The binder, an antibody Fv, covered a patch of loops, helices and a short strand on the YcgL domain-containing protein M911_01360 from Gammaproteobacteria. All structures and outcomes here were computational predictions, untested by experiment.

Target sequence: MQCYVYRSSRRQDTYVYLPAKDDFSNIPQALLNVFGTPEFALEFVLSPDRRLAREDPSQVLANLKNQGFHLQMPPENDRPA

Starting design: VH: EVQLVESGGGLVQPGGSLRLSCAASGFTFSNSLMHWVRQAPGKGLEWVGLIYPSDSLTIYDPKFQDRATISADNSKNTAYLQMNSLRAEDTAVYYCARFVKRRLAYWGQGTLVTVSS VL: DIQMTQSPSSLSASVGDRVTITCRASRDIKKNLNWYQQKPGKAPKVLIYYAFKLHEGVPSRFSGSGSGTDYTLTISSLQPEDFATYYCLQLWGNSETFGQGTKVEIK

Here is the predicted structure of the unmutated complex.
């Protein structure tokens, strides 16, 4: 499955993965407003055996198929800003 | 099969607090977009807020921001709505709903909260 | 944020009638509008999303139209099961806002 990754302009180390380039329709606009303007970062072919640094590839595939996006937050996102 | 079941409604006195639960099944809860919507008897629908459970990212309607807390427990596939400083106008059926592809496609049957002295 | 004005608040109609319901947003919502149907004692269910797209399983007599601030739900030939309350929902703002609702009653 082709996967498109966008970086948050407002939150460090925050990314959204999409199954179609530039198609943010599966994310509520209220959430996108918090995420900020998405900046395209990269695209790649995702498969269940594709290694990802911080994400489970099978989980990302399931989320893209069933929810139409996957949101990756930084490991310390619950830390006070 | 997607299921959403609200619970925790009941009778509460003015000034009190209540925590509602939305138990979810049939989908990946942590990457879902869970909404809370309420409806006073004989009145219209009113959006309370949403949560993305994976990192507890929450957004509220400004009307509720000071006295509502939406949270989630991913180990229980459950979203919560805590309401504080309850008033008679908070009497409503409270629904949870799941946002999928531009709409609130799945709804629970609701839980009734009655705020009465 | 964005206010939604829905009209009429109620209407009476007969089976077979063409029914139109409107929602007006306080500013452009870029077609980010849903229509919901609710029957007494039941949760709402979605009919239309993105102003004009029909949710799966919804009969083709339901249609949506509009852009900018003005949106319309149409029922081309009202059926007995269509007597219900209808709500629009905007999904463009920093919060989400329902219209006040339109009760469609049997004449």
């Amino acid at each position: 499955m082709q996967c498109y990754v966008y970086r948050s302009s407002r939150r460090q180390d925050t990314y959204v993965y999409l199954p179609a380039k530039d198609d943010f329709s599966n994310i509520p606009q209220a959430l996108l407003n918090v995420f900020g303007t998405p900046e395209f970062a990269l695209e790649f072919v995702l498969s269940p055996d594709r290694r990802l640094a911080r994400e489970d590839p099978s989980q990302v595939l399931a989320n893209l198929k069933n929810q139409g996006f996957h949101l990756q937050m930084p490991p310390e996102n619950d830390r006070p800003a | 099969e997607v299921q959403l079941v609200e619970s925790g409604g009941g009778l509460v006195q003015p000034g009190g607090s209540l925590r509602l639960s939305c138990a979810a099944s049939g989908f990946t809860f942590s990457n879902s977009l869970m909404h809370w919507v309420r409806q006073a008897p004989g009145k219209g629908l009113e959006w309370v807020g949403l949560i993305y459970p994976s990192d507890s990212l929450t957004i509220y309607d400004p009307k509720f921001q000071d006295r509502a807390t939406i949270s989630a427990d991913n180990s229980k596939n459950t979203a919560y709505l805590q309401m504080n400083s309850l008033r008679a106008e908070d009497t409503a059926v409270y629904y949870c709903a799941r946002f999928v592809k531009r709409r609130l496609a799945y709804w629970g049957q609701g839980t009734l909260v009655t705020v009465s002295s | 944020d964005i206010q939604m004005t829905q009209s009429p608040s109620s209407l009476s109609a007969s089976v077979g009638d063409r029914v139109t319901i409107t929602c007006r947003a306080s500013r452009d919502i870029k077609k980010n509008l849903n229509w919901y149907q609710q029957k007494p004692g039941k949760a709402p269910k979605v009919l239309i999303y993105y102003a004009f797209k029909l949710h799966e399983g919804v009969p083709s007599r339901f249609s949506g139209s509009g852009s900018g601030t003005d949106y319309t739900l149409t029922i081309s030939s009202l059926q007995p099961e269509d007597f219900a309350t209808y709500y629009c929902l905007q999904l463009w703002g920093n919060s989400e806002t329902f219209g006040q609702g339109t009760k469609v009653e049997i004449k």

Numbering runs sequentially along each chain. Binder residues are marked heavy or light, and all others belong to the target. Each variant was compared with the parent sequence, the best design up to that point.

With histidine in place of heavy Arg98, the binder was predicted to bind less tightly. The arginine, in CDR-H3, had hydrogen-bonded to Gln67, whereas histidine only grazed it, probably because it was too short.

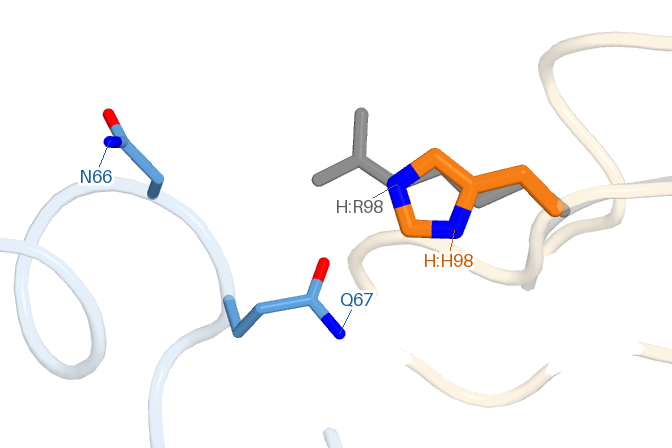
Histidine (orange) in place of heavy Arg98 (gray), with target Asn66 and Gln67 (blue). In every panel, a dashed line is a polar contact in that particular model; the text counts only contacts that most of the models share.

The model said that arginine in place of light Glu96 greatly weakened the interface. This CDR-L3 glutamate had only brushed Pro28, yet the variant could not be placed reliably on the target. A long, positive side chain may have fitted poorly beside the proline.

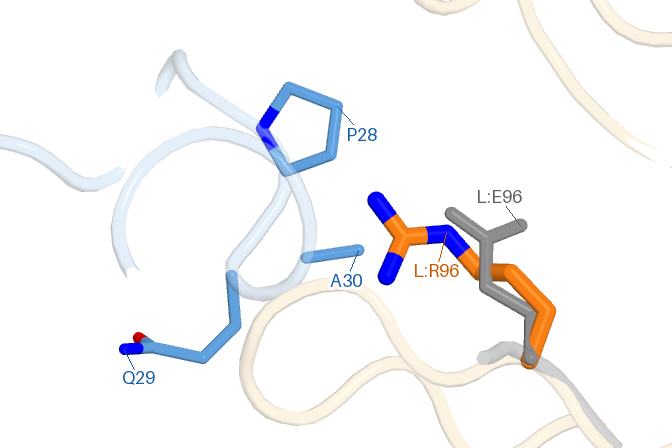
Arginine in place of light Glu96, laid onto the earlier design's pose, with target Pro28, Gln29 and Ala30.

For histidine in place of heavy Arg102, predicted binding was far weaker than the parent's. The arginine had rested against Ser25, and no dependable complex emerged without it. That target loop may prefer a flexible, positively charged partner to a short ring.

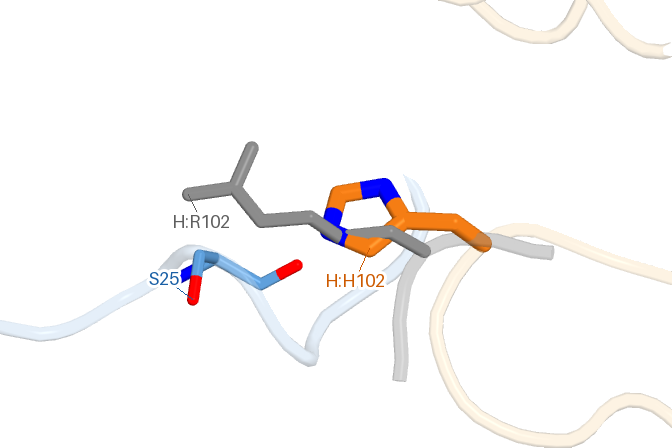
Histidine in place of heavy Arg102, with target Ser25.

With glutamate in place of heavy Val100, the binder appeared in the model to bind much less tightly. Valine had made only glancing contact with Asn66 and Gln67, but the binding mode now became uncertain. Partly burying a charge there could have been costly.

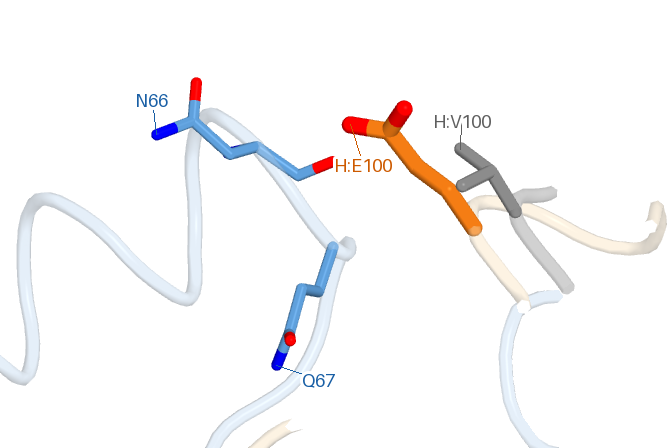
Glutamate in place of heavy Val100, with target Asn66 and Gln67.

The model indicated that asparagine in place of heavy Asp55, tyrosines in place of heavy Phe99 and heavy Lys101, and phenylalanine in place of light Leu91 together weakened the interface severely. The original residues had lain, respectively, against Met73, against Ile27 and Pro28, against Asn26, and loosely beside Gln29. No trustworthy complex resulted, and no one mutation could be blamed.

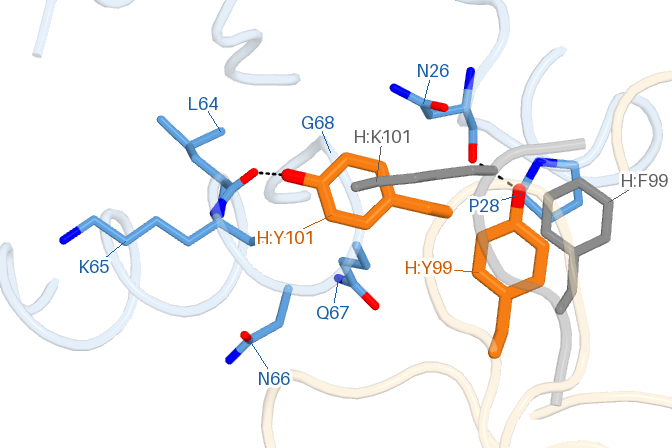
Tyrosines in place of heavy Lys101 and heavy Phe99, with target Asn26, Pro28 and Leu64 through Gly68.

For phenylalanine in place of heavy Leu50, lysines in place of heavy Leu57 and heavy Arg102, and asparagine in place of light Gly93, computed binding fell far below the parent's. The leucines had packed against Pro28 and Leu31, and the glycine had skimmed Gln29, Ala30 and Asn33. Added bulk or charge along this helix might explain why the variant found no convincing placement.

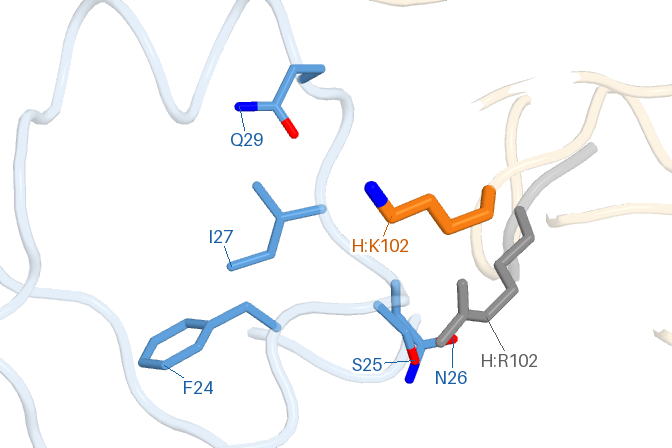
Lysine in place of heavy Arg102, with target Phe24 through Ile27 and Gln29.

With isoleucine in place of heavy Asp55, the binder was expected to bind far less tightly. The CDR-H2 aspartate had leaned on Met73, seemingly a good neighbor for isoleucine, yet no reliable complex formed. Branching close to the backbone may have strained the binder's loop.

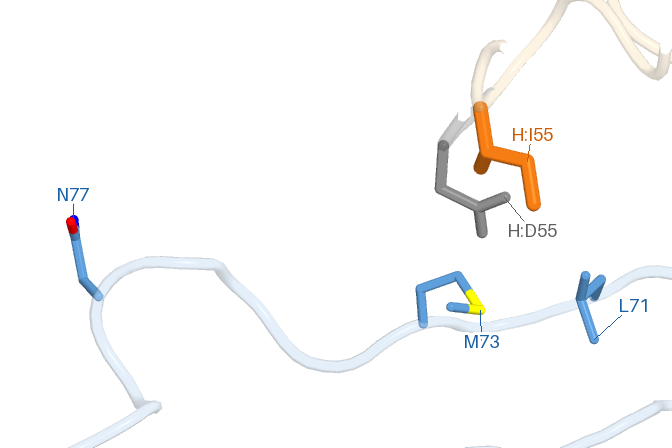
Isoleucine in place of heavy Asp55, with target Leu71, Met73 and Asn77.

The model said that serine in place of heavy Asp55 strengthened the interface. Serine kept the Met73 contact and added a hydrogen bond from its backbone to Arg79. Elsewhere, heavy Asn31 settled against Gln67 and Phe69, and the backbone of heavy Lys101 bonded to Asn26. Serine perhaps let the loops seat better, and this variant became the parent sequence.

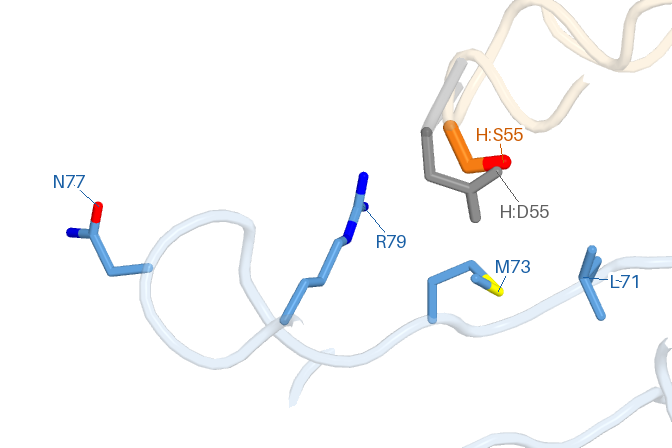
Serine in place of heavy Asp55, with target Leu71, Met73, Asn77 and Arg79.

For glutamine in place of heavy Thr28, phenylalanine in place of heavy Ser32, isoleucine in place of heavy Tyr52 and glycine in place of light Asn94, predicted binding was much weaker than the parent's. Tyrosine had packed against Phe69 and Leu71, asparagine had hydrogen-bonded to Asn33, and the others had lain lightly near Gln67. Lost contacts or crowding could each account for the unresolved binding mode.

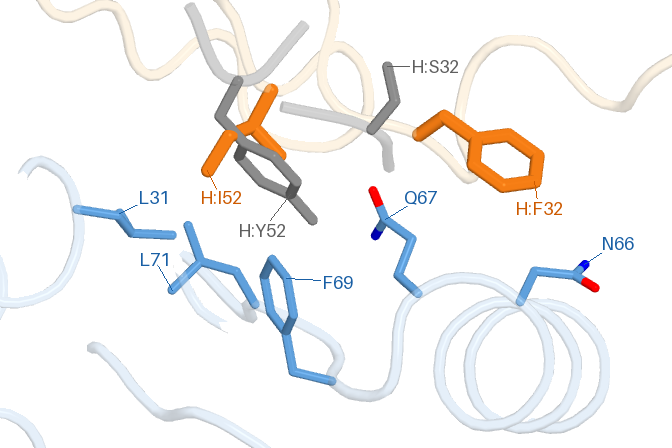
Isoleucine and phenylalanine in place of heavy Tyr52 and heavy Ser32, with target Leu31, Gln67, Phe69 and Leu71.

With tryptophan in place of heavy Phe99, lysine in place of heavy Arg102, arginine in place of light Asn32 and aspartate in place of light Asn94, the binder was predicted to bind more tightly. Tryptophan still covered Pro28 and, having a ring NH that phenylalanine lacks, could hydrogen-bond to the Asn26 backbone. Lysine bonded to Ser25 and Asn26, where arginine had engaged only Ser25, which suggested that it had not been the problem in its earlier combination. The new arginine just reached Ser25, and aspartate preserved the Asn33 bond, although heavy Asn31 let go of Phe69. All four mutations were carried forward, their separate contributions unknown.

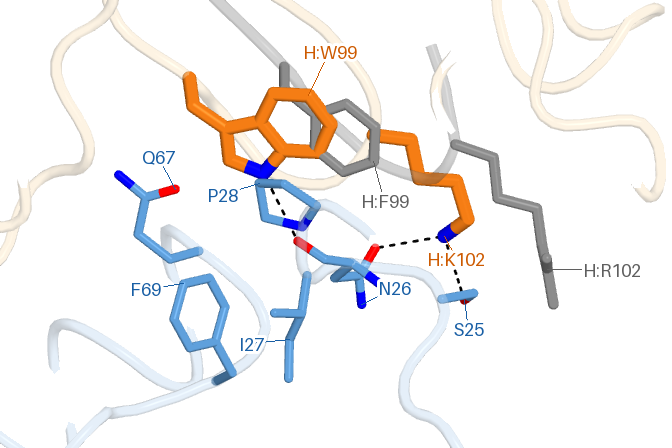
Tryptophan and lysine in place of heavy Phe99 and heavy Arg102, with target Ser25 through Pro28.

The model indicated that aspartates in place of heavy Ser32 and heavy Ser56, glycine in place of heavy Leu57 and tyrosine in place of heavy Trp99 greatly weakened the interface. Heavy Asp32 gained a hydrogen bond to Gln67, and tyrosine retained the Asn26 and Pro28 contacts. However, glycine gave up the packing against Leu31 and Met73, heavy Asp56 lost touch with Glu76 and Arg79, and backbone bonds to Gln67 and Ala30 disappeared. These losses probably outweighed the gains.

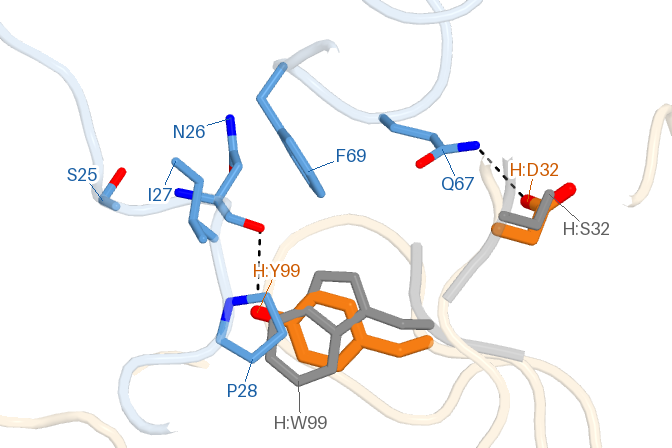
Tyrosine and aspartate in place of heavy Trp99 and heavy Ser32, with target Asn26, Pro28 and Gln67.

For glycine in place of heavy Ser56, glutamine in place of light His55, serine in place of light Leu91 and leucine in place of light Glu96, computed binding was stronger than the parent's. Light Ser91 formed a backbone-to-backbone hydrogen bond with Gln29, which leucine had merely brushed. Light Leu96 put a nonpolar group near Pro28 and Ala30, so a smaller, less charged CDR-L3 may have sat closer. Glycine stayed loosely beside Glu76, and light position 55 remained out of contact. Heavy Thr28 and heavy Asn31 gained bonds to Gln59 and Asn63, while CDR-H3 lost backbone bonds to Gln67. The whole set entered the parent sequence.

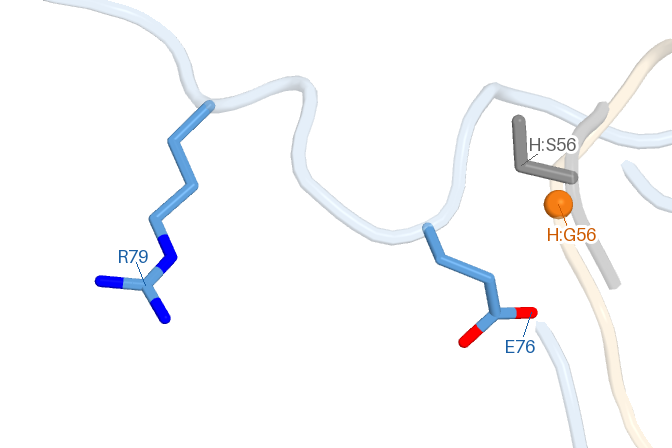
Glycine in place of heavy Ser56, with target Glu76 and Arg79.

With glutamine in place of heavy Tyr52, arginine in place of heavy Ser54, tyrosine in place of heavy Ser55 and leucine in place of heavy Ile59, the binder was predicted to bind about as tightly. Arginine made a new salt bridge with Glu55, tyrosine spread over Leu71 through Met73, and leucine covered Ala30, Leu31 and Val34 as isoleucine had. Glutamine lost the hydrogen bond to the Leu71 backbone, and the Gln59 and Asn63 bonds also went. Gains and losses apparently cancelled, and the parent stayed.

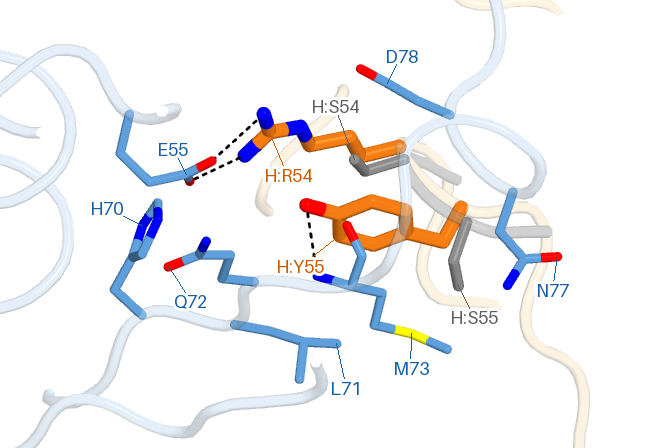
Tyrosine and arginine in place of heavy Ser55 and heavy Ser54, with target Glu55, Leu71, Met73 and Asn77.

The model said that isoleucine in place of heavy Phe29, arginines in place of heavy Ser30 and heavy Tyr52, and valine in place of heavy Ser32 weakened the interface. Heavy Arg52 kept the Leu71 backbone bond and reached Met73, while valine pressed closer to Gln67. Heavy positions 29 and 30 made no lasting contact before or after, but changing them may have reshaped CDR-H1: heavy Thr28 left Gln59, and heavy Asn31 switched to it from Asn63.

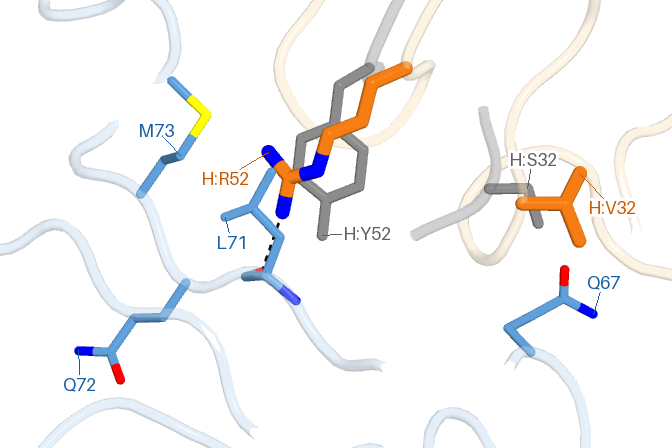
Arginine and valine in place of heavy Tyr52 and heavy Ser32, with target Gln67, Leu71 and Met73.

For isoleucine in place of heavy Thr28, threonine in place of heavy Leu57, tryptophan in place of light Tyr50 and glutamate in place of light Trp92, predicted binding was weaker than the parent's. Isoleucine, lacking a hydroxyl, could no longer hydrogen-bond to Gln59. Threonine kept Met73 but lost Val34 and Glu76, and glutamate only grazed Gln29, where tryptophan had packed. Closer contact between light Trp50 and Ser25 evidently did not compensate.

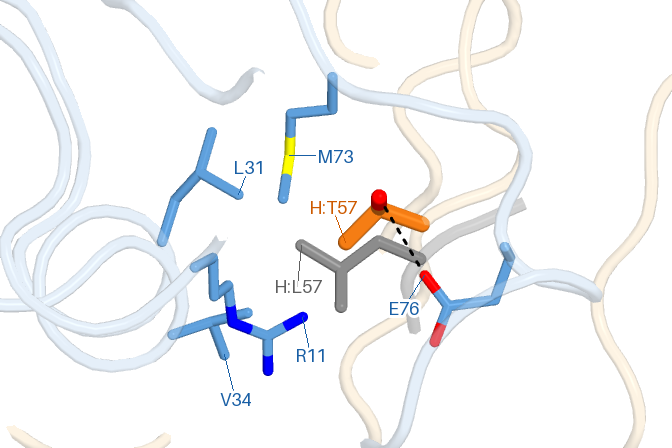
Threonine in place of heavy Leu57, with target Leu31, Val34, Met73 and Glu76.

The best design carried heavy Ser55, Gly56, Trp99 and Lys102, together with light Arg32, Gln55, Ser91, Asp94 and Leu96. It was predicted to bind far better than the starting design, with a confidently modelled interface.

Final design: VH: EVQLVESGGGLVQPGGSLRLSCAASGFTFSNSLMHWVRQAPGKGLEWVGLIYPSSGLTIYDPKFQDRATISADNSKNTAYLQMNSLRAEDTAVYYCARWVKKRLAYWGQGTLVTVSS VL: DIQMTQSPSSLSASVGDRVTITCRASRDIKKRLNWYQQKPGKAPKVLIYYAFKLQEGVPSRFSGSGSGTDYTLTISSLQPEDFATYYCLQSWGDSLTFGQGTKVEIK

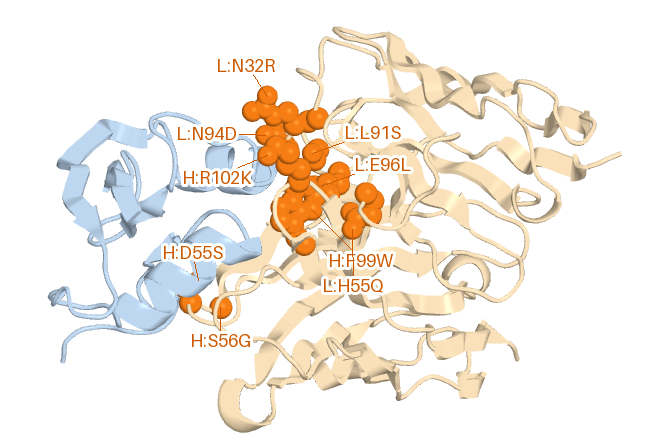
The final complex, with the target pale blue, the binder pale orange and side chains that differ from the start as orange spheres.

The predictions favored nonpolar cover for the target's Pro28, Leu31, Val34, Leu71 and Met73, supplied by leucines at heavy 33 and 57, isoleucine at heavy 59, tyrosine at heavy 52 and tryptophan at heavy 99. Around that core they favored hydrogen-bonding partners: heavy Lys102 for Ser25 and Asn26, heavy Thr28 and Asn31 for Gln59 and Asn63, and light Asp94 for Asn33. Small residues at light 91 and 93 accompanied backbone bonds to Gln29 and Ala30, beside the packing of light Trp92. Serine at heavy 55 was the only gain traced to a single mutation, and preferences drawn from combined variants were less certain.

The predictions disfavored histidine at heavy 98 or 102, isoleucine at heavy 55, glutamate at heavy 100 and arginine at light 96, although the residues replaced at those last two positions had scarcely touched the target. Every variant that gave up heavy Leu57 also fared worse, though always alongside other mutations.